Researcher: This site mixes acidic side chains with leucine, methionine and a glycine loop, so a binder must satisfy charges and backbone groups while covering greasy surface. The target is the bacterial nucleoid-associated protein Adeg_2129, and the binder is a nanobody, with both numbered sequentially.

Target: MDWGKMMRQVQKLQSELAKLQEELGNRTTEATAGGGMVKAVVNGRQELVSLEIKPEAVDPEEVELLQDMILAAVNEALRQAREMVAQEMGRLTGGLGIPGLV

Starting nanobody: QWQLVESGGGLVQAGGSLRLSCTASGFTISSYLLGWYRQTAGNEREWVALINSRGSTKYADSVKGRFTISRDNAKNTVYLQMNSLKPEDTAVYYCTAEAASGDADDPIYWGQGTPVTVSS

Backbone model:
């Protein structure tokens, strides 16, 4: 009896985690670099969704500076996405108090 | 622990010069995209200058020809030489370090700021 209730609660949590993980995978984060000359948008699956580069950031004689701005924006957006997913998953599992799911 | 600490700010008359310094501790700046930003009261921070690990620079239009960013990786320090200062340059100046390559887990590093006042 007590076991049957526990199994239903575990299965429900697994379903809720899977749904949340899918929703967070589609949710985006963004970051800029170089005073806004580059903007990167990524999702919770760590995929680059878009990259915006202002024309003033493009200089054929300074390609390496543009590369650095792109790397900085993308890496910061990816960091924010990981933090977002970790926080939301931690809220769900921490609120339910189930060890081993965090 | 990591830190960025600015110094060299102060009060200066219009037309004068100041040299800002920003020294990092707890990490090395050699691979970072370094920058200076400034903020006036009640406004958002605005970008001033950038320098990458190979010495390529870019400046905001409002400071071109007057300000020069430089880096000394051996001293773990980035500089902003500010010449021909105007009252409009009055602000709190912040240095930054952004990871352009390497570990994506590193945050953007910000200094605490150094105030610059340019009197007429």
């Amino acid at each position: 009896m007590d076991w049957g209730k526990m199994m239903r609660q575990v299965q429900k949590l697994q379903s809720e985690l899977a749904k949340l993980q899918e929703e967070l995978g589609n949710r985006t984060t963004e970051a800029t670099a170089g005073g806004g000359m580059v903007k990167a948008v990524v999702n919770g699956r760590q995929e680059l969704v878009s990259l915006e580069i202002k024309p003033e950031a493009v200089d054929p004689e300074e390609v390496e500076l543009l590369q650095d701005m792109i790397l900085a924006a993308v890496n910061e957006a990816l960091r924010q996405a990981r933090e977002m997913v970790a926080q939301e998953m931690g809220r769900l599992t921490g609120g339910l108090g189930i060890p081993g799911l965090v | 622990q990591w830190q960025l600490v600015e110094s060299g700010g102060g009060l200066v008359q219009a037309g004068g010069s100041l040299r800002l310094s920003c020294t990092a501790s707890g990490f090395t700046i050699s691979s970072y995209l370094l920058g200076w930003y400034r903020q006036t009261a009640g406004n958002e921070r605005e970008w001033v200058a950038l320098i990458n690990s190979r010495g390529s620079t870019k400046y905001a239009d409002s400071v071109k020809g007057r300000f020069t960013i430089s880096r000394d990786n051996a001293k773990n320090t980035v500089y902003l030489q500010m010449n021909s200062l105007k009252p409009e340059d009055t602000a709190v100046y912040y240095c930054t370090a952004e990871a352009a390559s390497g570990d994506a887990d590193d945050p953007i590093y910000w200094g605490q700021g150094t105030p610059v006042t340019v009197s007429s």

Modeller: All structures and outcomes here are computed, and no binding has been measured.

Researcher: Take isoleucine in place of the binder's Leu33, which rests on target Met69, and threonine in place of Glu98, which grazes target Thr32, Ala33, Gly34 and Ala72. Which way does binding move?

Modeller: Downward, in the prediction. No reliable bound arrangement emerges, so contacts cannot show which mutation is responsible.

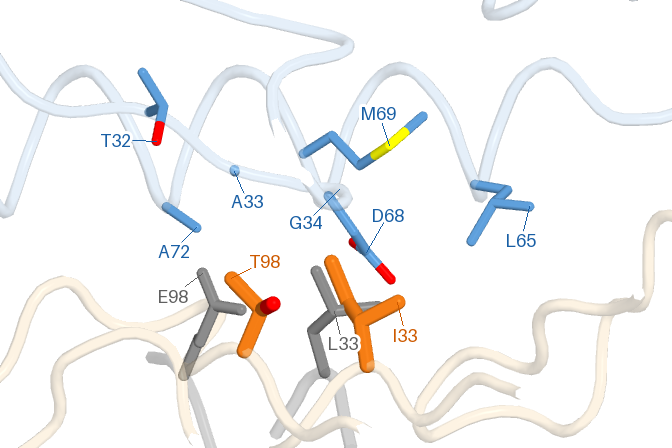
Isoleucine in place of Leu33 and threonine in place of Glu98 near target Gly34 and Met69, with old side chains gray, new ones orange and target residues blue. Each close-up shows one of several predicted models, with close polar atoms joined by dashes; the discussion ignores those that don't recur across predictions.

Researcher: What is your estimate for isoleucine in place of Leu33 with phenylalanine in place of Pro107, a CDR3 residue skimming target Glu76 and Arg79?

Modeller: Binding strengthens, by this estimate, and both mutations carry forward. Ile33 meets target Asp68 and Met69, while Phe107 lies against target Ala72 and Glu76. Binder Leu50 and Ser56 gain contact with target Leu65, though CDR3 loses its bonds to target Arg82. The ring may help by covering more helix, but its contribution is not isolated.

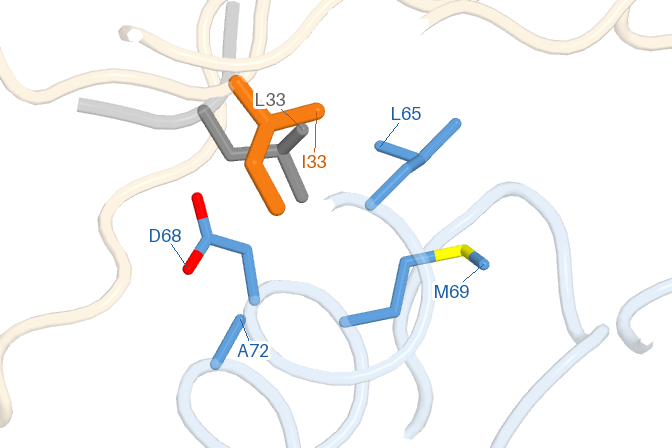
Isoleucine in place of Leu33, near target Asp68 and Met69.

Researcher: In CDR2, Asn52 hydrogen-bonds to target Glu64 and Asp68, and Ser56 to target Glu62 and Leu65. Would arginine in place of Asn52 and valine in place of Ser56 leave binding unaffected?

Modeller: No, predicted binding drops sharply, with no dependable complex. Arginine may be too long here, and valine lacks serine's hydroxyl.

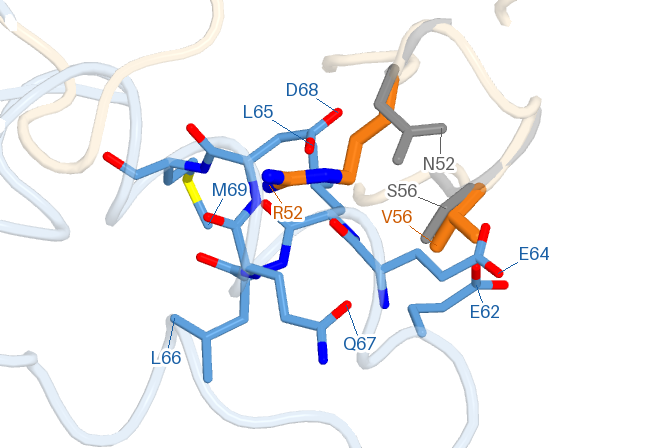
Arginine in place of Asn52 and valine in place of Ser56, overlaid on the earlier pose near target Glu62 and Asp68.

Researcher: Assume valine in place of Ala99 and aspartate in place of Ser101, which brush target Ala72 and Asn75 respectively. Is binding predicted to drop?

Modeller: Yes, it is. Both contacts stay marginal, and binder Ser56 loses its hydrogen bond to target Leu65's backbone. Added negative charge may suit this acidic surface poorly.

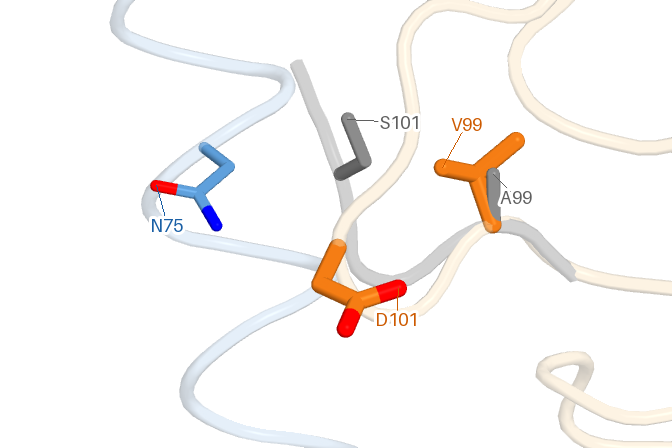
Valine in place of Ala99 and aspartate in place of Ser101, near target Asn75.

Researcher: Would threonine in place of Ser53, which grazes target Asp68, and leucine in place of the hydrogen-bonding Ser56 beat the best design so far?

Modeller: Probably not; it is predicted to fall far short. Its placement is uncertain, but losing the small polar group beside target Glu62 is a plausible cause.

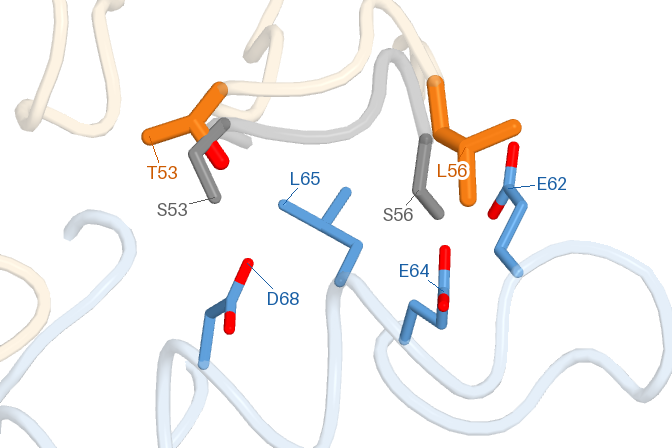
Threonine in place of Ser53 and leucine in place of Ser56, near target Glu62 and Asp68.

Researcher: Binder Leu50 sits against target Gly34 and Leu65. With phenylalanine in place of Leu50 and arginine in place of Asn52, target Asp68's partner, is binding tighter or looser?

Modeller: Much looser, as modelled, without a trustworthy docking. Both side chains grow, which could crowd this patch.

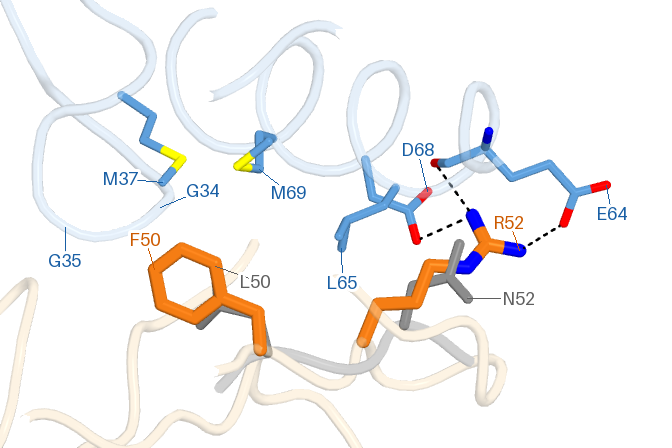
Phenylalanine in place of Leu50 and arginine in place of Asn52, near target Gly34, Leu65 and Asp68.

Researcher: Which direction does binding take with valine in place of Ile33, against target Asp68 and Met69, and tryptophan in place of Ile51, which hardly reaches target Leu65?

Modeller: Steeply downward, by prediction, and the complex is unresolved. Valine may reach less far, or tryptophan's bulk may distort CDR2.

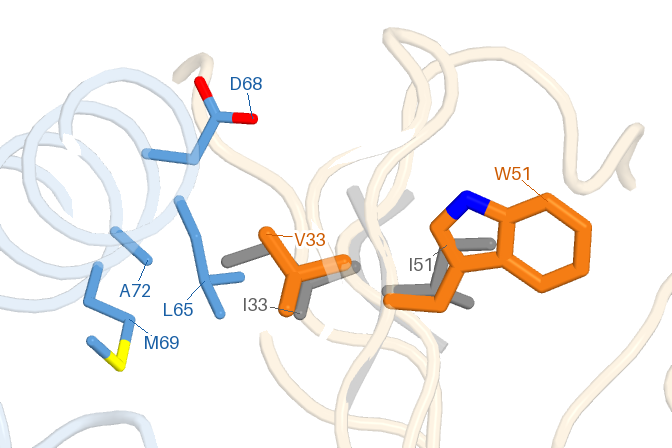
Valine in place of Ile33 and tryptophan in place of Ile51, near target Leu65 and Met69.

Researcher: What do you estimate for arginine in place of Leu50, beside target Gly34 and Leu65, and phenylalanine in place of Ser53, at the edge of target Asp68?

Modeller: Binding weakens greatly, by this estimate, with no convincing fit. Burying a charge where leucine sits could be costly, though the added ring may also interfere.

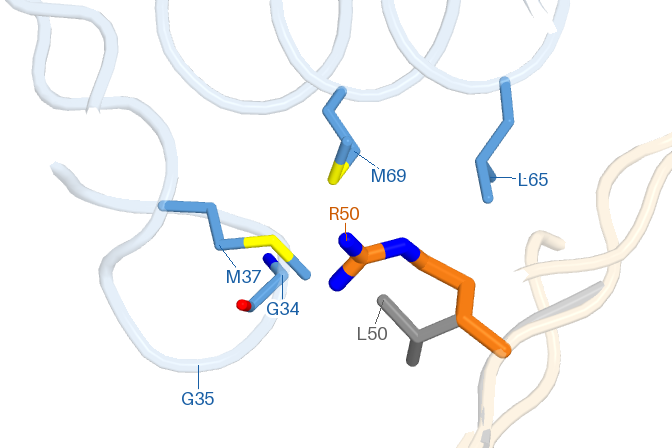
Arginine in place of Leu50, overlaid on the earlier pose near target Gly34 and Leu65.

Researcher: Is binding unaffected by asparagine in place of Ser53, near target Asp68, and arginine in place of Ser56, bonded to target Glu62?

Modeller: No, it is expected to fall heavily, and no clear arrangement emerges. Opposite charge may not compensate for losing serine's compact fit.

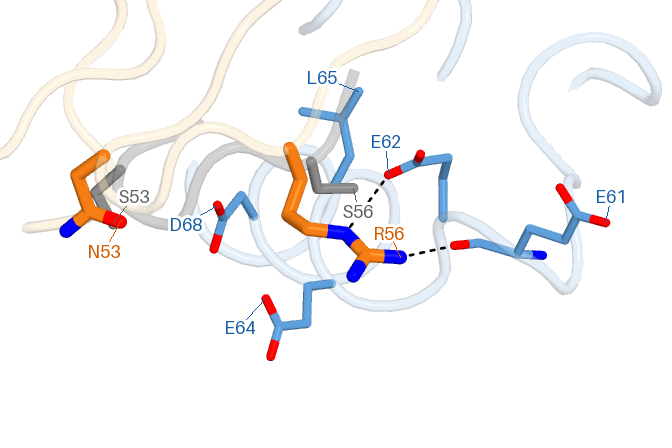
Asparagine in place of Ser53 and arginine in place of Ser56, near target Glu62 and Asp68.

Researcher: Assume tyrosine in place of that marginal Ser53 and arginine in place of Thr57, whose backbone hydrogen-bonds to target Glu62. Does predicted binding drop?

Modeller: Yes, it drops in the model. Arg57 keeps the backbone bond and Tyr53 only skims target Asp68, so the contacts leave the loss unexplained.

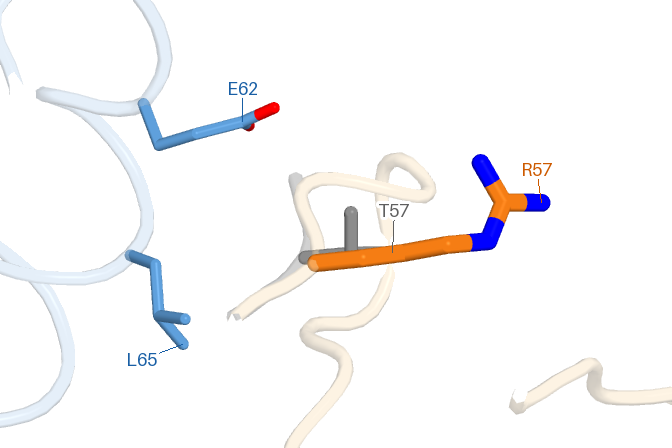
Arginine in place of Thr57, near target Glu62 and Leu65.

Researcher: Consider lysine in place of Gly102, which brushes target Asn75 and Arg82, and arginine in place of Phe107, which covers target Ala72 and Glu76. Would that beat the best design so far?

Modeller: Probably not; the prediction puts it far behind, with no settled placement. Losing the ring's flat, nonpolar contact may matter, as may losing glycine's flexibility.

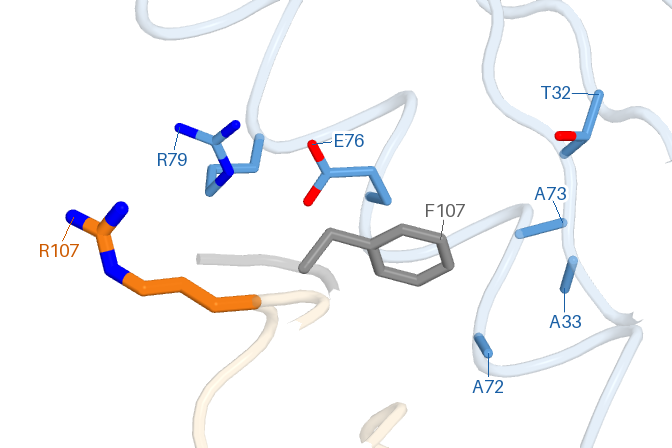
Arginine in place of Phe107, near target Ala72, Glu76 and Arg79.

Researcher: Is binding tighter or looser with glutamine in place of Leu50, against target Gly34 and Leu65, and asparagine in place of Arg54, which forms a salt bridge with target Glu64?

Modeller: Far looser, as computed. The new contacts are uncertain, but asparagine cannot form that bridge and glutamine makes a greasy contact polar, so either could contribute.

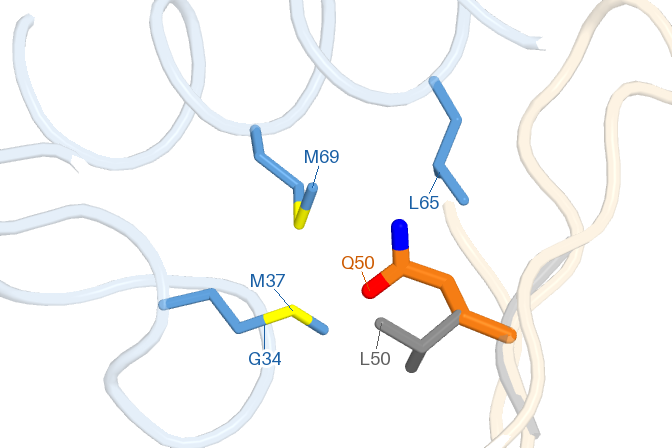
Glutamine in place of Leu50, overlaid on the earlier pose near target Gly34 and Leu65.

Researcher: Binder Lys58 touches target Met37 and Ala57 and hydrogen-bonds to target Glu56's backbone, while binder Glu98 now bonds to target Gly34's backbone. Where does binding go with arginine in place of Lys58 and threonine in place of Glu98?

Modeller: Sharply downward, in the prediction, without a credible complex. Those bonds probably depend on precise reach and shape.

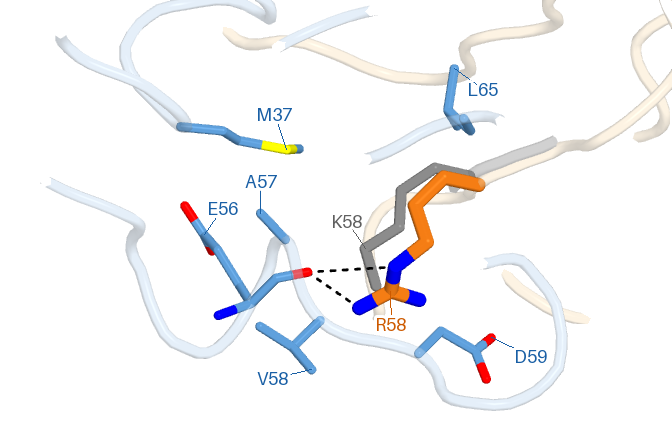
Arginine in place of Lys58, near target Met37, Glu56 and Ala57.

Researcher: What is your estimate for threonine in place of Ser31 in CDR1 and arginine in place of Asp106 in CDR3? Neither old residue consistently touches the target.

Modeller: Binding strengthens, by this estimate, and both mutations carry forward. Neither new residue makes a lasting contact, so contacts do not explain the gain. A more positive binder may suit the acidic site, or the loops may settle differently.

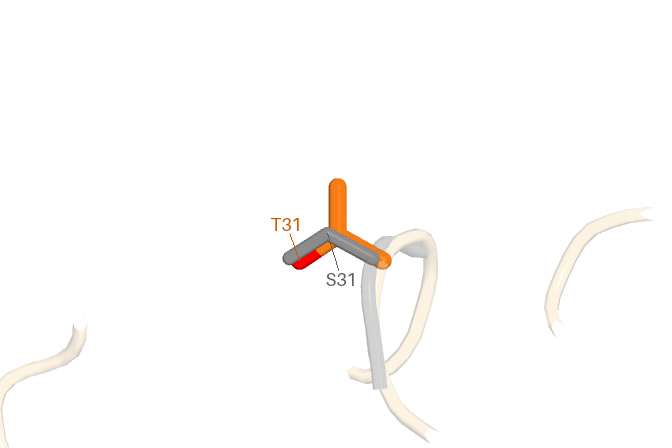
Threonine in place of Ser31, with no target residue close enough to draw.

Researcher: Would tyrosine in place of Arg54, paired with target Glu64, and glutamine in place of Glu98, bonded to target Gly34, leave binding unchanged?

Modeller: No, predicted binding falls a long way. Tyr54 touches target Glu64 without a salt bridge. Gln98 bonds instead to target Thr32's backbone and meets target Ala33 and Ala72, while binder Ser56 loses its contact with target Glu64 and its bond to target Leu65. The lost charge pair or the shifted bond could be responsible.

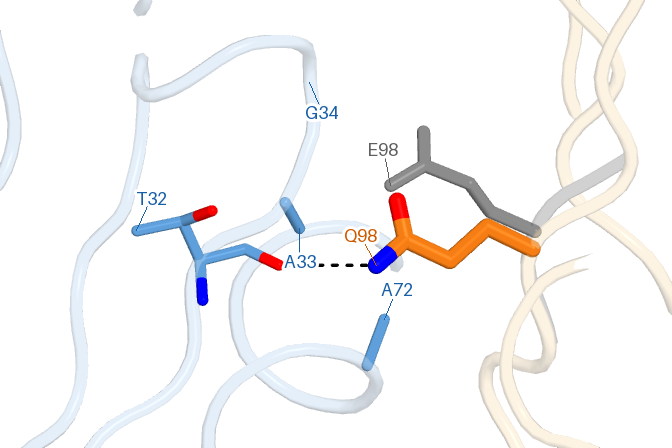
Glutamine in place of Glu98, near target Thr32, Gly34 and Ala72.

Researcher: Assume arginine in place of Ser56, bonded to target Glu62 and Leu65, and proline in place of Phe107, against target Ala72 and Glu76. Is binding predicted to drop?

Modeller: Yes, it is predicted to drop greatly. Arg56 forms a salt bridge with target Glu62 and bonds to target Glu61's backbone, but binder Asn52 and Thr57 lose bonds to target Glu64 and Glu62 respectively. Pro107 keeps target Glu76 but loses Ala72. Arginine may displace its neighbours while proline covers less helix.

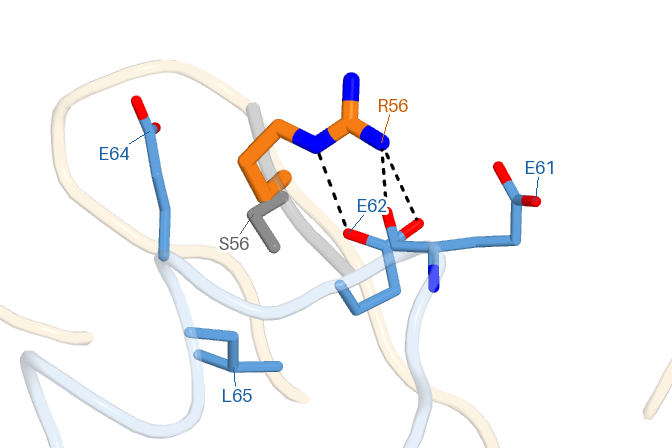
Arginine in place of Ser56, near target Glu61, Glu62 and Glu64.

Researcher: Which design is best overall?

Modeller: The one carrying Thr31, Ile33, Arg106 and Phe107. It is predicted to be far better than the start, with moderate confidence in its interface.

Its sequence: QWQLVESGGGLVQAGGSLRLSCTASGFTISTYILGWYRQTAGNEREWVALINSRGSTKYADSVKGRFTISRDNAKNTVYLQMNSLKPEDTAVYYCTAEAASGDADRFIYWGQGTPVTVSS

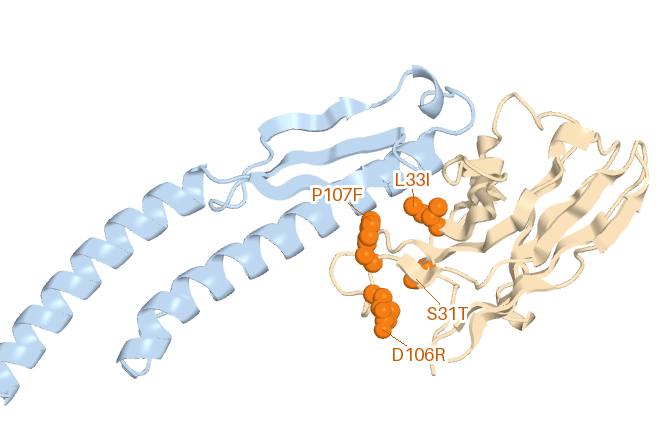
The final complex, with the target pale blue, the binder pale orange and side chains that differ from the start as orange spheres.

Researcher: What does this target want from a binder?

Modeller: The predictions favor nonpolar side chains of suitable size: Ile33 against target Met69, Leu50 against target Gly34 and Leu65, and Phe107 over target Ala72 and Glu76. They favor compact hydrogen-bonding Asn52 and Ser56 beside the target's acids, Arg54 paired with target Glu64, and Lys58 and Glu98 reaching target backbone. The mutations come in pairs, so individual roles remain inferences. The predictions argue against bulk at binder positions 52 and 56, and against polar or larger residues at 50. Despite the site's acidity, every variant adding arginine at a contact position fares worse; the only added arginine in a favored design makes no steady contact.